# A nanobody against a Flavobacteriaceae thioesterase

A helical tyrosine, with another tyrosine one turn before it and a histidine one turn after, offers an aromatic surface on this target, a thioesterase from unclassified Flavobacteriaceae. All structures and binding changes here are computed, with no measurement to confirm them.

Target sequence: MKSYNMTTEVLPEHIDALGHVNNIQYLYWVQYAAHNHWEALIQNIDKPLGVWVVRSHSITYKQAALMGDTLTLKTHVKQSRGVLSERIVEIFNAEQKLLAVCSTQWCYINPINQKPELIPDSILDLFE

Starting nanobody: QVQLVESGGGLVQAGGSLRLSCAASGRISSGAPMAWFRQAPGKEREFVAAVDFLGIAKYADSVKGRFTISRDNAKNTVFLQMNSLKPEDTAVYYCAAQKIITDRLGEEEFAYWGQGTQVTVSS

Folding the sequences together gives this model.
Amino acid sequence: MKSYNMTTEVLPEHIDALGHVNNIQYLYWVQYAAHNHWEALIQNIDKPLGVWVVRSHSITYKQAALMGDTLTLKTHVKQSRGVLSERIVEIFNAEQKLLAVCSTQWCYINPINQKPELIPDSILDLFE
Amino acid sequence: QVQLVESGGGLVQAGGSLRLSCAASGRISSGAPMAWFRQAPGKEREFVAAVDFLGIAKYADSVKGRFTISRDNAKNTVFLQMNSLKPEDTAVYYCAAQKIITDRLGEEEFAYWGQGTQVTVSS
Repeated sequence: MKSYNMTTEVLPEHIDALGHVNNIQYLYWVQYAAHNHWEALIQNIDKPLGVWVVRSHSITYKQAALMGDTLTLKTHVKQSRGVLSERIVEIFNAEQKLLAVCSTQWCYINPINQKPELIPDSILDLFE
Repeated sequence: QVQLVESGGGLVQAGGSLRLSCAASGRISSGAPMAWFRQAPGKEREFVAAVDFLGIAKYADSVKGRFTISRDNAKNTVFLQMNSLKPEDTAVYYCAAQKIITDRLGEEEFAYWGQGTQVTVSS
């Protein structure tokens, strides 16, 4: 199964009034990792593709990120069935401590009719 | 194939306003930030404003409070409302979009570029 890593930094605008990274900011990072992994997988594909829409997120916060941290986001697709794909994003600090884990159910959508569409085998193969 | 087409440039007196539009066509991710850059004659191209997929905007200090970036997700279009224009705002304005999302806004982080639209602010 293919994985993708990226880094990002905790900036002052990410910090809420309580001095913690805003919980919604973690979902921005989850989205960045998912987007960038998909773009990397499809970079040489010129044919029309379906689009991904989030059905659900389940995120567990284990340890706070601190202002000025460099974070590593690690992501892979855990499994796919029918129209759904489960993506895992793990967020680590520079000391390799796990800060958060998110499981996202992504639904593959036909962009013309806006309806769920079975994930083609050619797309499933990109994830292996 | 992604194409970005700017419109709305022109000549305006100092203190005036213009609204730039950038229409995106082709396979562009709604999740990727879109931005405006500008280049005055004899100067390097510089960042002006960017907007992410949730509509959160960032601005260069030189335009804060005067310029507003926004996007219309239904039309895949980004706008730049420019108020209180000054002669130093005179430049070619370029629309740009990221392919790989980064938290950096340097011009090297953007994969897609428009042809540019001229804005001229007379004194």

Numbering is sequential along each chain and follows no antibody scheme. Residues belong to the binder unless identified as the target's. Each mutant is made from and compared with the baseline, the best design so far.

## The binding loops and the target helix

Problem: How is the predicted favourability of binding affected by R to G at position 27 with I to F at position 101?

Solution: It goes up, and this mutant becomes the baseline. In CDR1, glycine gives up arginine's contacts with target I42, I45 and L49. In CDR3, F101 keeps the packing against target Y32 and H35 and the backbone hydrogen bond to N36. New contacts from D52, K99 and D103 to target Y28, E39 and W29, respectively, may contribute.

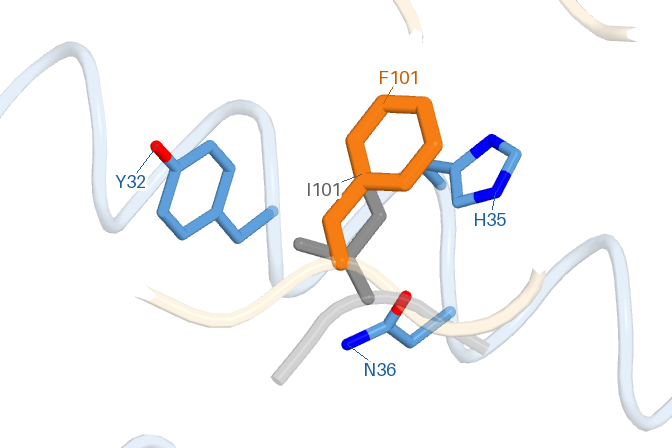
I to F at position 101 beside target Y32, H35 and N36, with the old side chain gray, the new orange and the target blue. The close-ups each come from a single predicted structure, whose polar contacts are dashed; the text counts only contacts that most of the models share.

Problem: Is modelled binding enhanced by I to H at position 100 with D to P at position 103?

Solution: No, it is greatly diminished, and the mutant cannot be placed reliably. Baseline I100 rests against target N36 and E39, while D103 hydrogen-bonds to target T8, H14, W29 and Y32. Proline lacks aspartate's carboxylate and may also distort the loop.

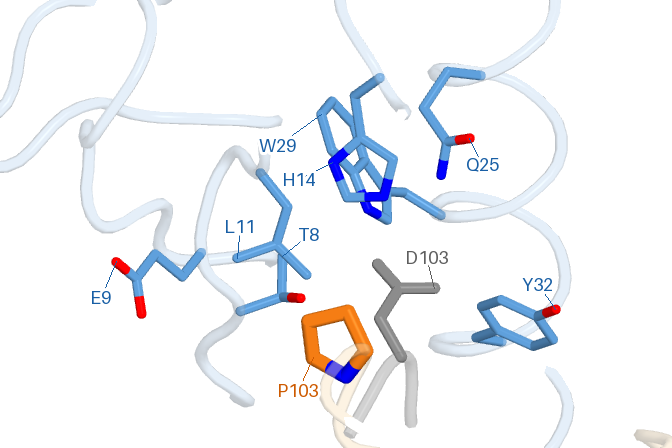
D to P at position 103, with target T8, H14, W29 and Y32.

Problem: Is S to A at position 29 with D to T at position 52 predicted to strengthen or weaken binding?

Solution: Neither; predicted binding stays about the same, and the baseline stands. Position 29 only grazes target H35 and E39 either way. In CDR2, threonine loses aspartate's hydrogen bond and packing with target Y28, suggesting these are dispensable.

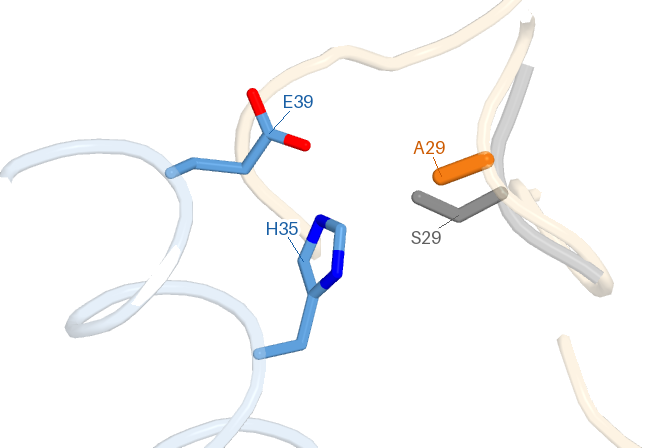
S to A at position 29, with target H35 and E39.

Problem: Can D to M at position 52 with T to F at position 102 be expected to benefit target engagement?

Solution: No, it is predicted to be highly detrimental. Baseline D52 bonds to target Y28, and T102 skims target Y32. Larger side chains may crowd these tyrosines, but no dependable structure emerges to show it.

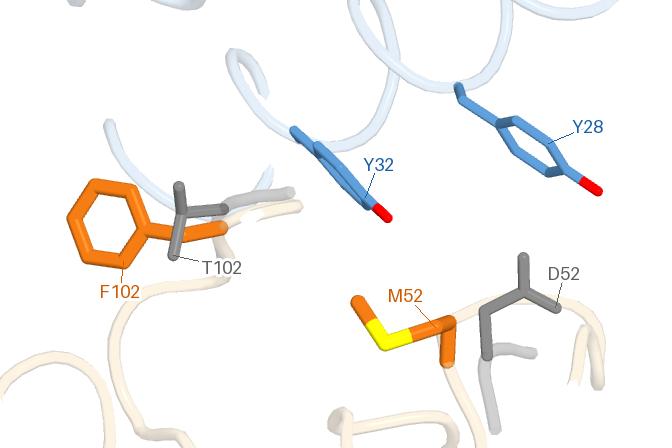
D to M at position 52 and T to F at position 102, with target Y28 and Y32.

Problem: How does computed binding favourability respond to K to R at position 99 with F to I at position 101?

Solution: It goes down. Baseline K99 lies against target E39 and bonds through its backbone to target H35, which F101 also touches. Both substitutions conserve general chemistry, and with the mutant's placement uncertain, contacts cannot explain the loss.

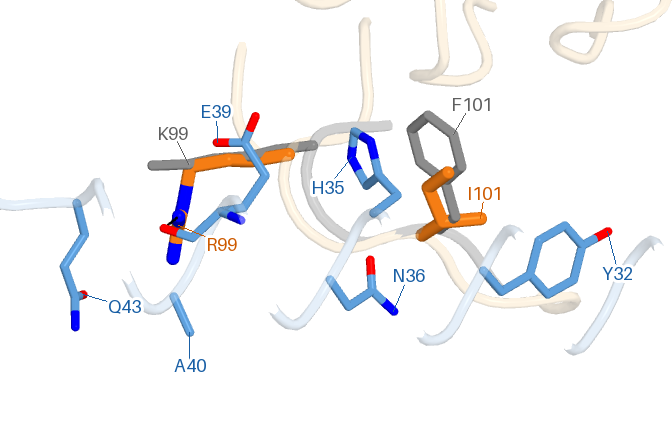
K to R at position 99 and F to I at position 101, with target Y32, H35 and E39.

Problem: Is predicted binding enhanced by G to R at position 27 with F to P at position 101?

Solution: No, it is sharply diminished, leaving no trustworthy binding geometry. G27 has no stable contact to lose, whereas F101 covers target Y32 and H35. Proline has no backbone NH, so it may also disrupt the backbone bond to target N36.

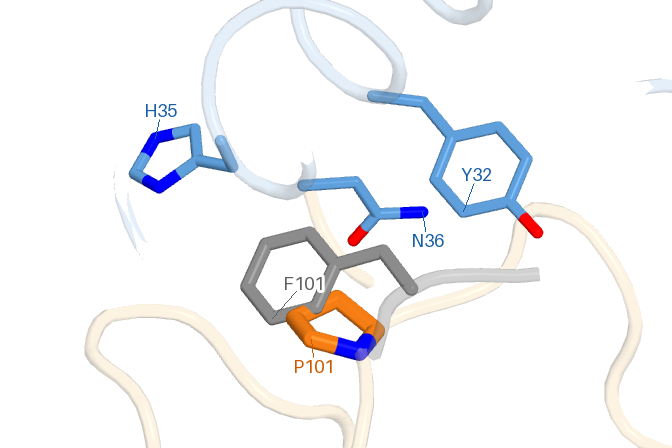
F to P at position 101, with target Y32, H35 and N36.

Problem: Is G to R at position 27 with K to R at position 99 predicted to strengthen or weaken binding?

Solution: It is predicted to strengthen it, and both substitutions carry forward. R27 bonds to the backbone of target I45 and touches target D46. R99 retains the backbone bond to target H35 and adds a salt bridge with target E39. That charge pairing plausibly helps, but the binder also shifts, moving D52 from target Y28 to Y32, so neither arginine earns sole credit.

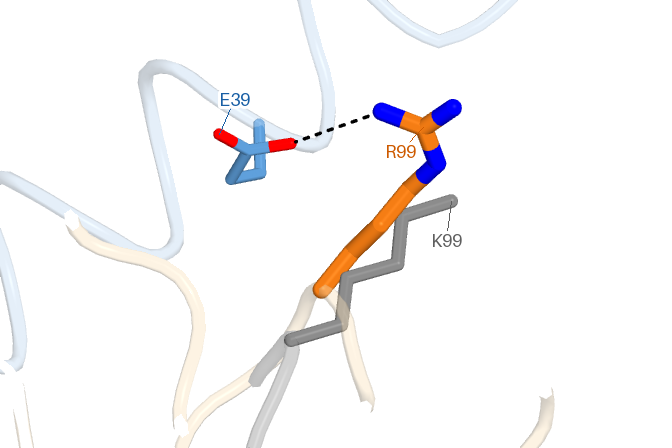
K to R at position 99, with target E39.

## The aromatic patch

Problem: Can R to L at position 27 with F to T at position 53 be regarded as beneficial for modelled engagement?

Solution: No, it is very detrimental, and the binder's position becomes uncertain. Leucine's side chain cannot reproduce arginine's bond to target I45. Threonine is probably too small to replace F53 against target Q31, Y32 and H35.

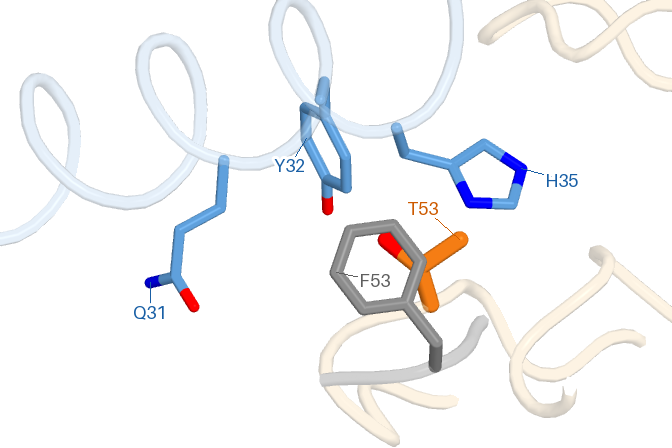
F to T at position 53, overlaid on the baseline pose, with target Q31, Y32 and H35.

Problem: How is predicted binding favourability affected by G to L at position 31 with F to I at position 101?

Solution: It goes up, giving a new baseline. Where glycine merely brushes target H35, L31 packs against target Y32, plausibly burying more of the ring. I101 trades target M6 for H35 while keeping Y32 and N36. Elsewhere, F53 reaches target Y28 and I56 reaches target E13, though D52 loses its bond to target Y32.

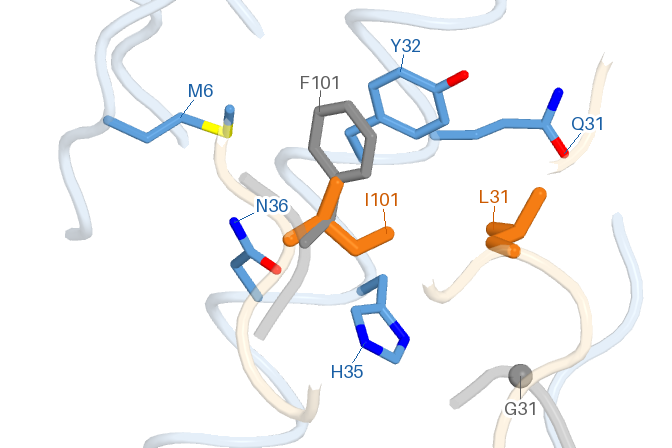
G to L at position 31 and F to I at position 101, with target M6, Y32 and H35.

## CDR3 and the target strand

Problem: Is computed binding enhanced by D to F at position 103 with A to D at position 111?

Solution: No, it is diminished. F103 lies against target T8 and Y32 but forfeits aspartate's hydrogen bonds to T8 and the E9 backbone on the target strand. This seems the likelier cause, as position 111 makes no lasting contact either way.

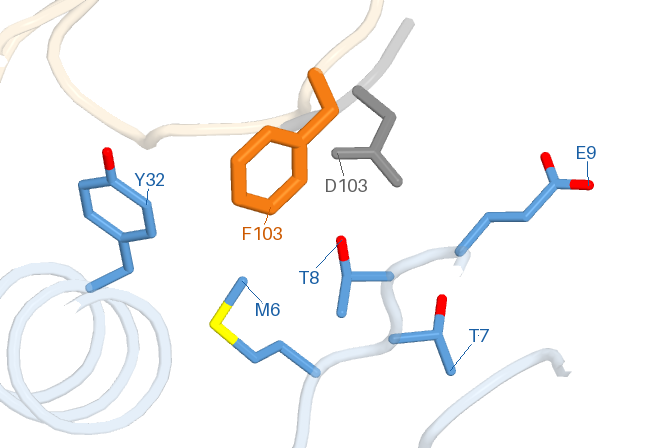
D to F at position 103, with target T8, E9 and Y32.

Problem: Is P to T at position 33 with D to F at position 103 predicted to strengthen or weaken binding?

Solution: It is predicted to weaken it greatly. Packing replaces hydrogen bonding at target T8 and E9. Neither residue at 33 steadily touches the target, though removing proline might loosen CDR1.

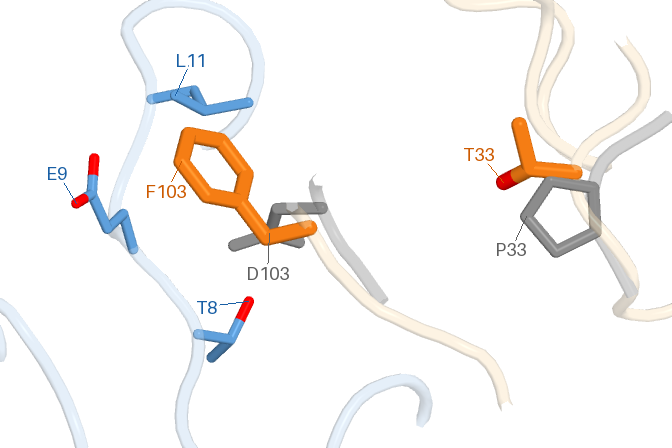
P to T at position 33 and D to F at position 103, with target T8, E9 and L11.

## Nonpolar side chains along the helix

Problem: Can L to T at position 54 with I to A at position 101 be expected to benefit engagement?

Solution: No, the predicted loss is large. T54 still meets target Y28, but with a more polar surface. A101 keeps target Y32 and N36 yet loses H35, and D103 lets go of target T8. Smaller side chains may leave the interface underfilled.

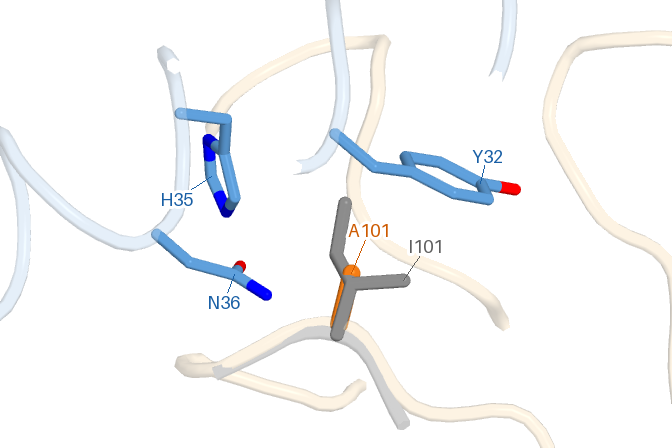
I to A at position 101, with target Y32, H35 and N36.

Problem: How is modelled binding favourability affected by L to H at position 31 with I to S at position 100?

Solution: It falls steeply. H31 loses leucine's packing on target Y32, and S100 hardly reaches target N36, where isoleucine sits in the baseline. New polar contacts, including a salt bridge from K58 to target E13, apparently fail to compensate.

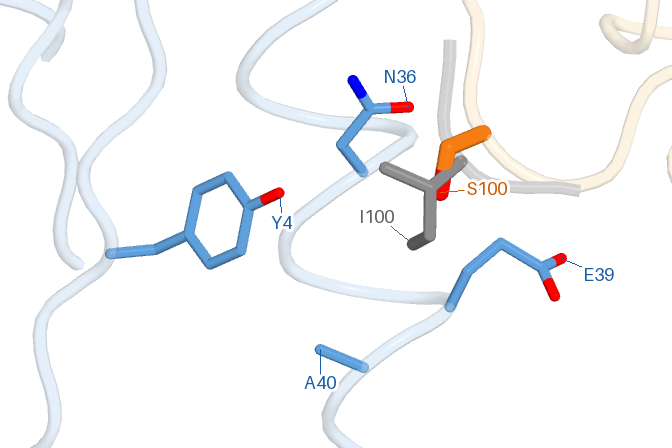
I to S at position 100, with target Y4, N36, E39 and A40.

Problem: Is predicted binding enhanced by L to F at position 31 with Y to R at position 112?

Solution: No, it is diminished. F31 settles against target Q31 instead of Y32, suggesting that shape matters alongside hydrophobicity. R112 gains only a glancing contact with target E39, and I56 loses target E13.

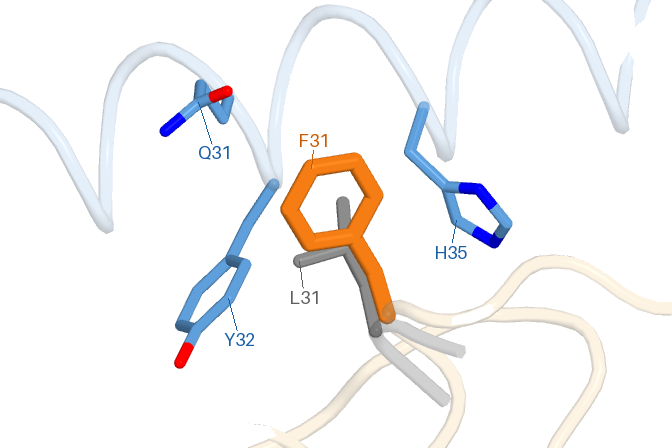
L to F at position 31, with target Q31, Y32 and H35.

Problem: Is R to Y at position 27 with L to F at position 54 predicted to strengthen or weaken binding?

Solution: It is predicted to weaken it severely. Tyrosine loses arginine's faint contacts around target I45, while F54 keeps target Y28 and adds Q25. These modest changes do not explain so large a drop.

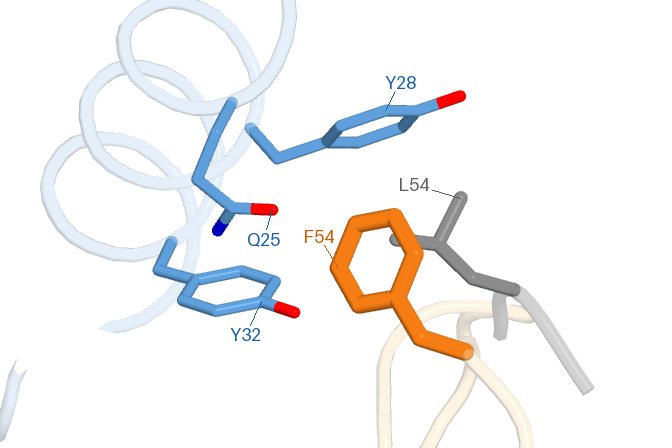
L to F at position 54, with target Q25, Y28 and Y32.

## The strand contact and CDR1

Problem: Can R to N at position 27 with D to Y at position 103 be regarded as beneficial for computed engagement?

Solution: No, it is strongly detrimental. N27 loses arginine's light contacts. Y103 leans on target T8 and E9 without hydrogen-bonding to them, suggesting that a hydroxyl on a bulky ring cannot replace a compact carboxylate.

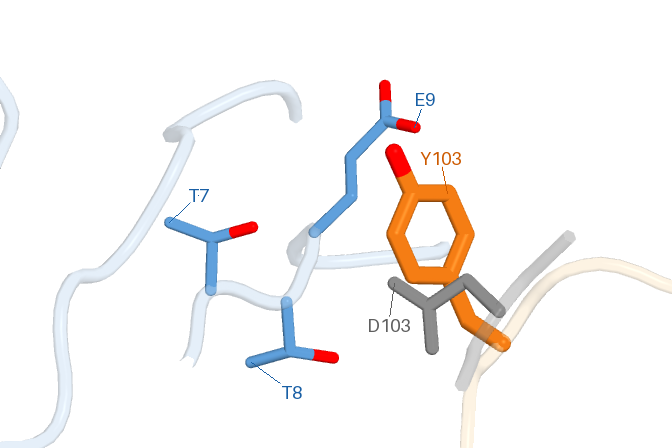
D to Y at position 103, with target T7, T8 and E9.

Problem: How is predicted binding favourability affected by L to V at position 31 with D to N at position 103?

Solution: It drops a long way. The shorter valine no longer reaches target Y32. Asparagine, similar to aspartate in shape but neutral, bonds to target E9 yet loses T8. Either loss could be responsible.

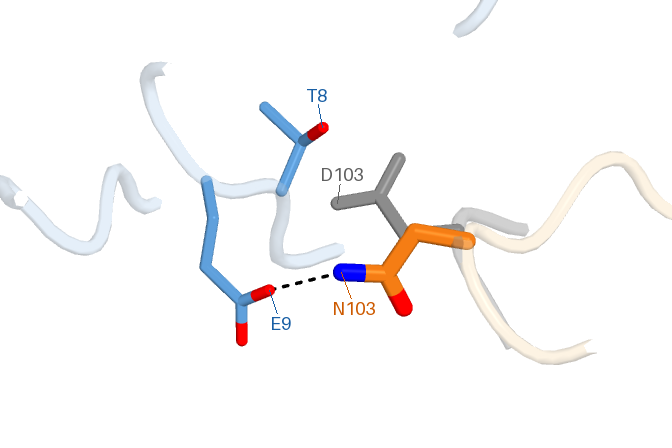
D to N at position 103, with target T8 and E9.

## The whole interface

The best design overall is: QVQLVESGGGLVQAGGSLRLSCAASGRISSLAPMAWFRQAPGKEREFVAAVDFLGIAKYADSVKGRFTISRDNAKNTVFLQMNSLKPEDTAVYYCAAQRIITDRLGEEEFAYWGQGTQVTVSS

It carries G to L at position 31 and K to R at position 99, with positions 27 and 101 back at their starting residues. Its predicted binding is far better than the start's, and its interface is modelled with moderate confidence.

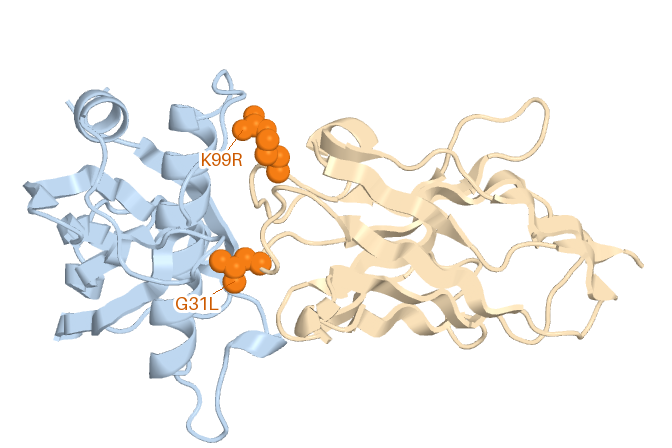
The final complex, with the target pale blue, the binder pale orange and side chains differing from the start as orange spheres.

The predictions favour nonpolar cover along the target helix: L31 on target Y32, F53 and L54 on target Y28, and I100 on target N36. Position 101 suits isoleucine or phenylalanine, depending on its neighbours, with its backbone bonded to target N36. Charged residues flank this core, with R99 pairing with target E39 and D103 hydrogen-bonding to target T8 and E9.

Because substitutions come in pairs, individual preferences remain inferences. The predictions argue against replacing D103, putting proline at 101, or placing small or polar side chains in the core. Extra bulk alone does not appear to help: position 31 seems to need leucine's particular reach and shape.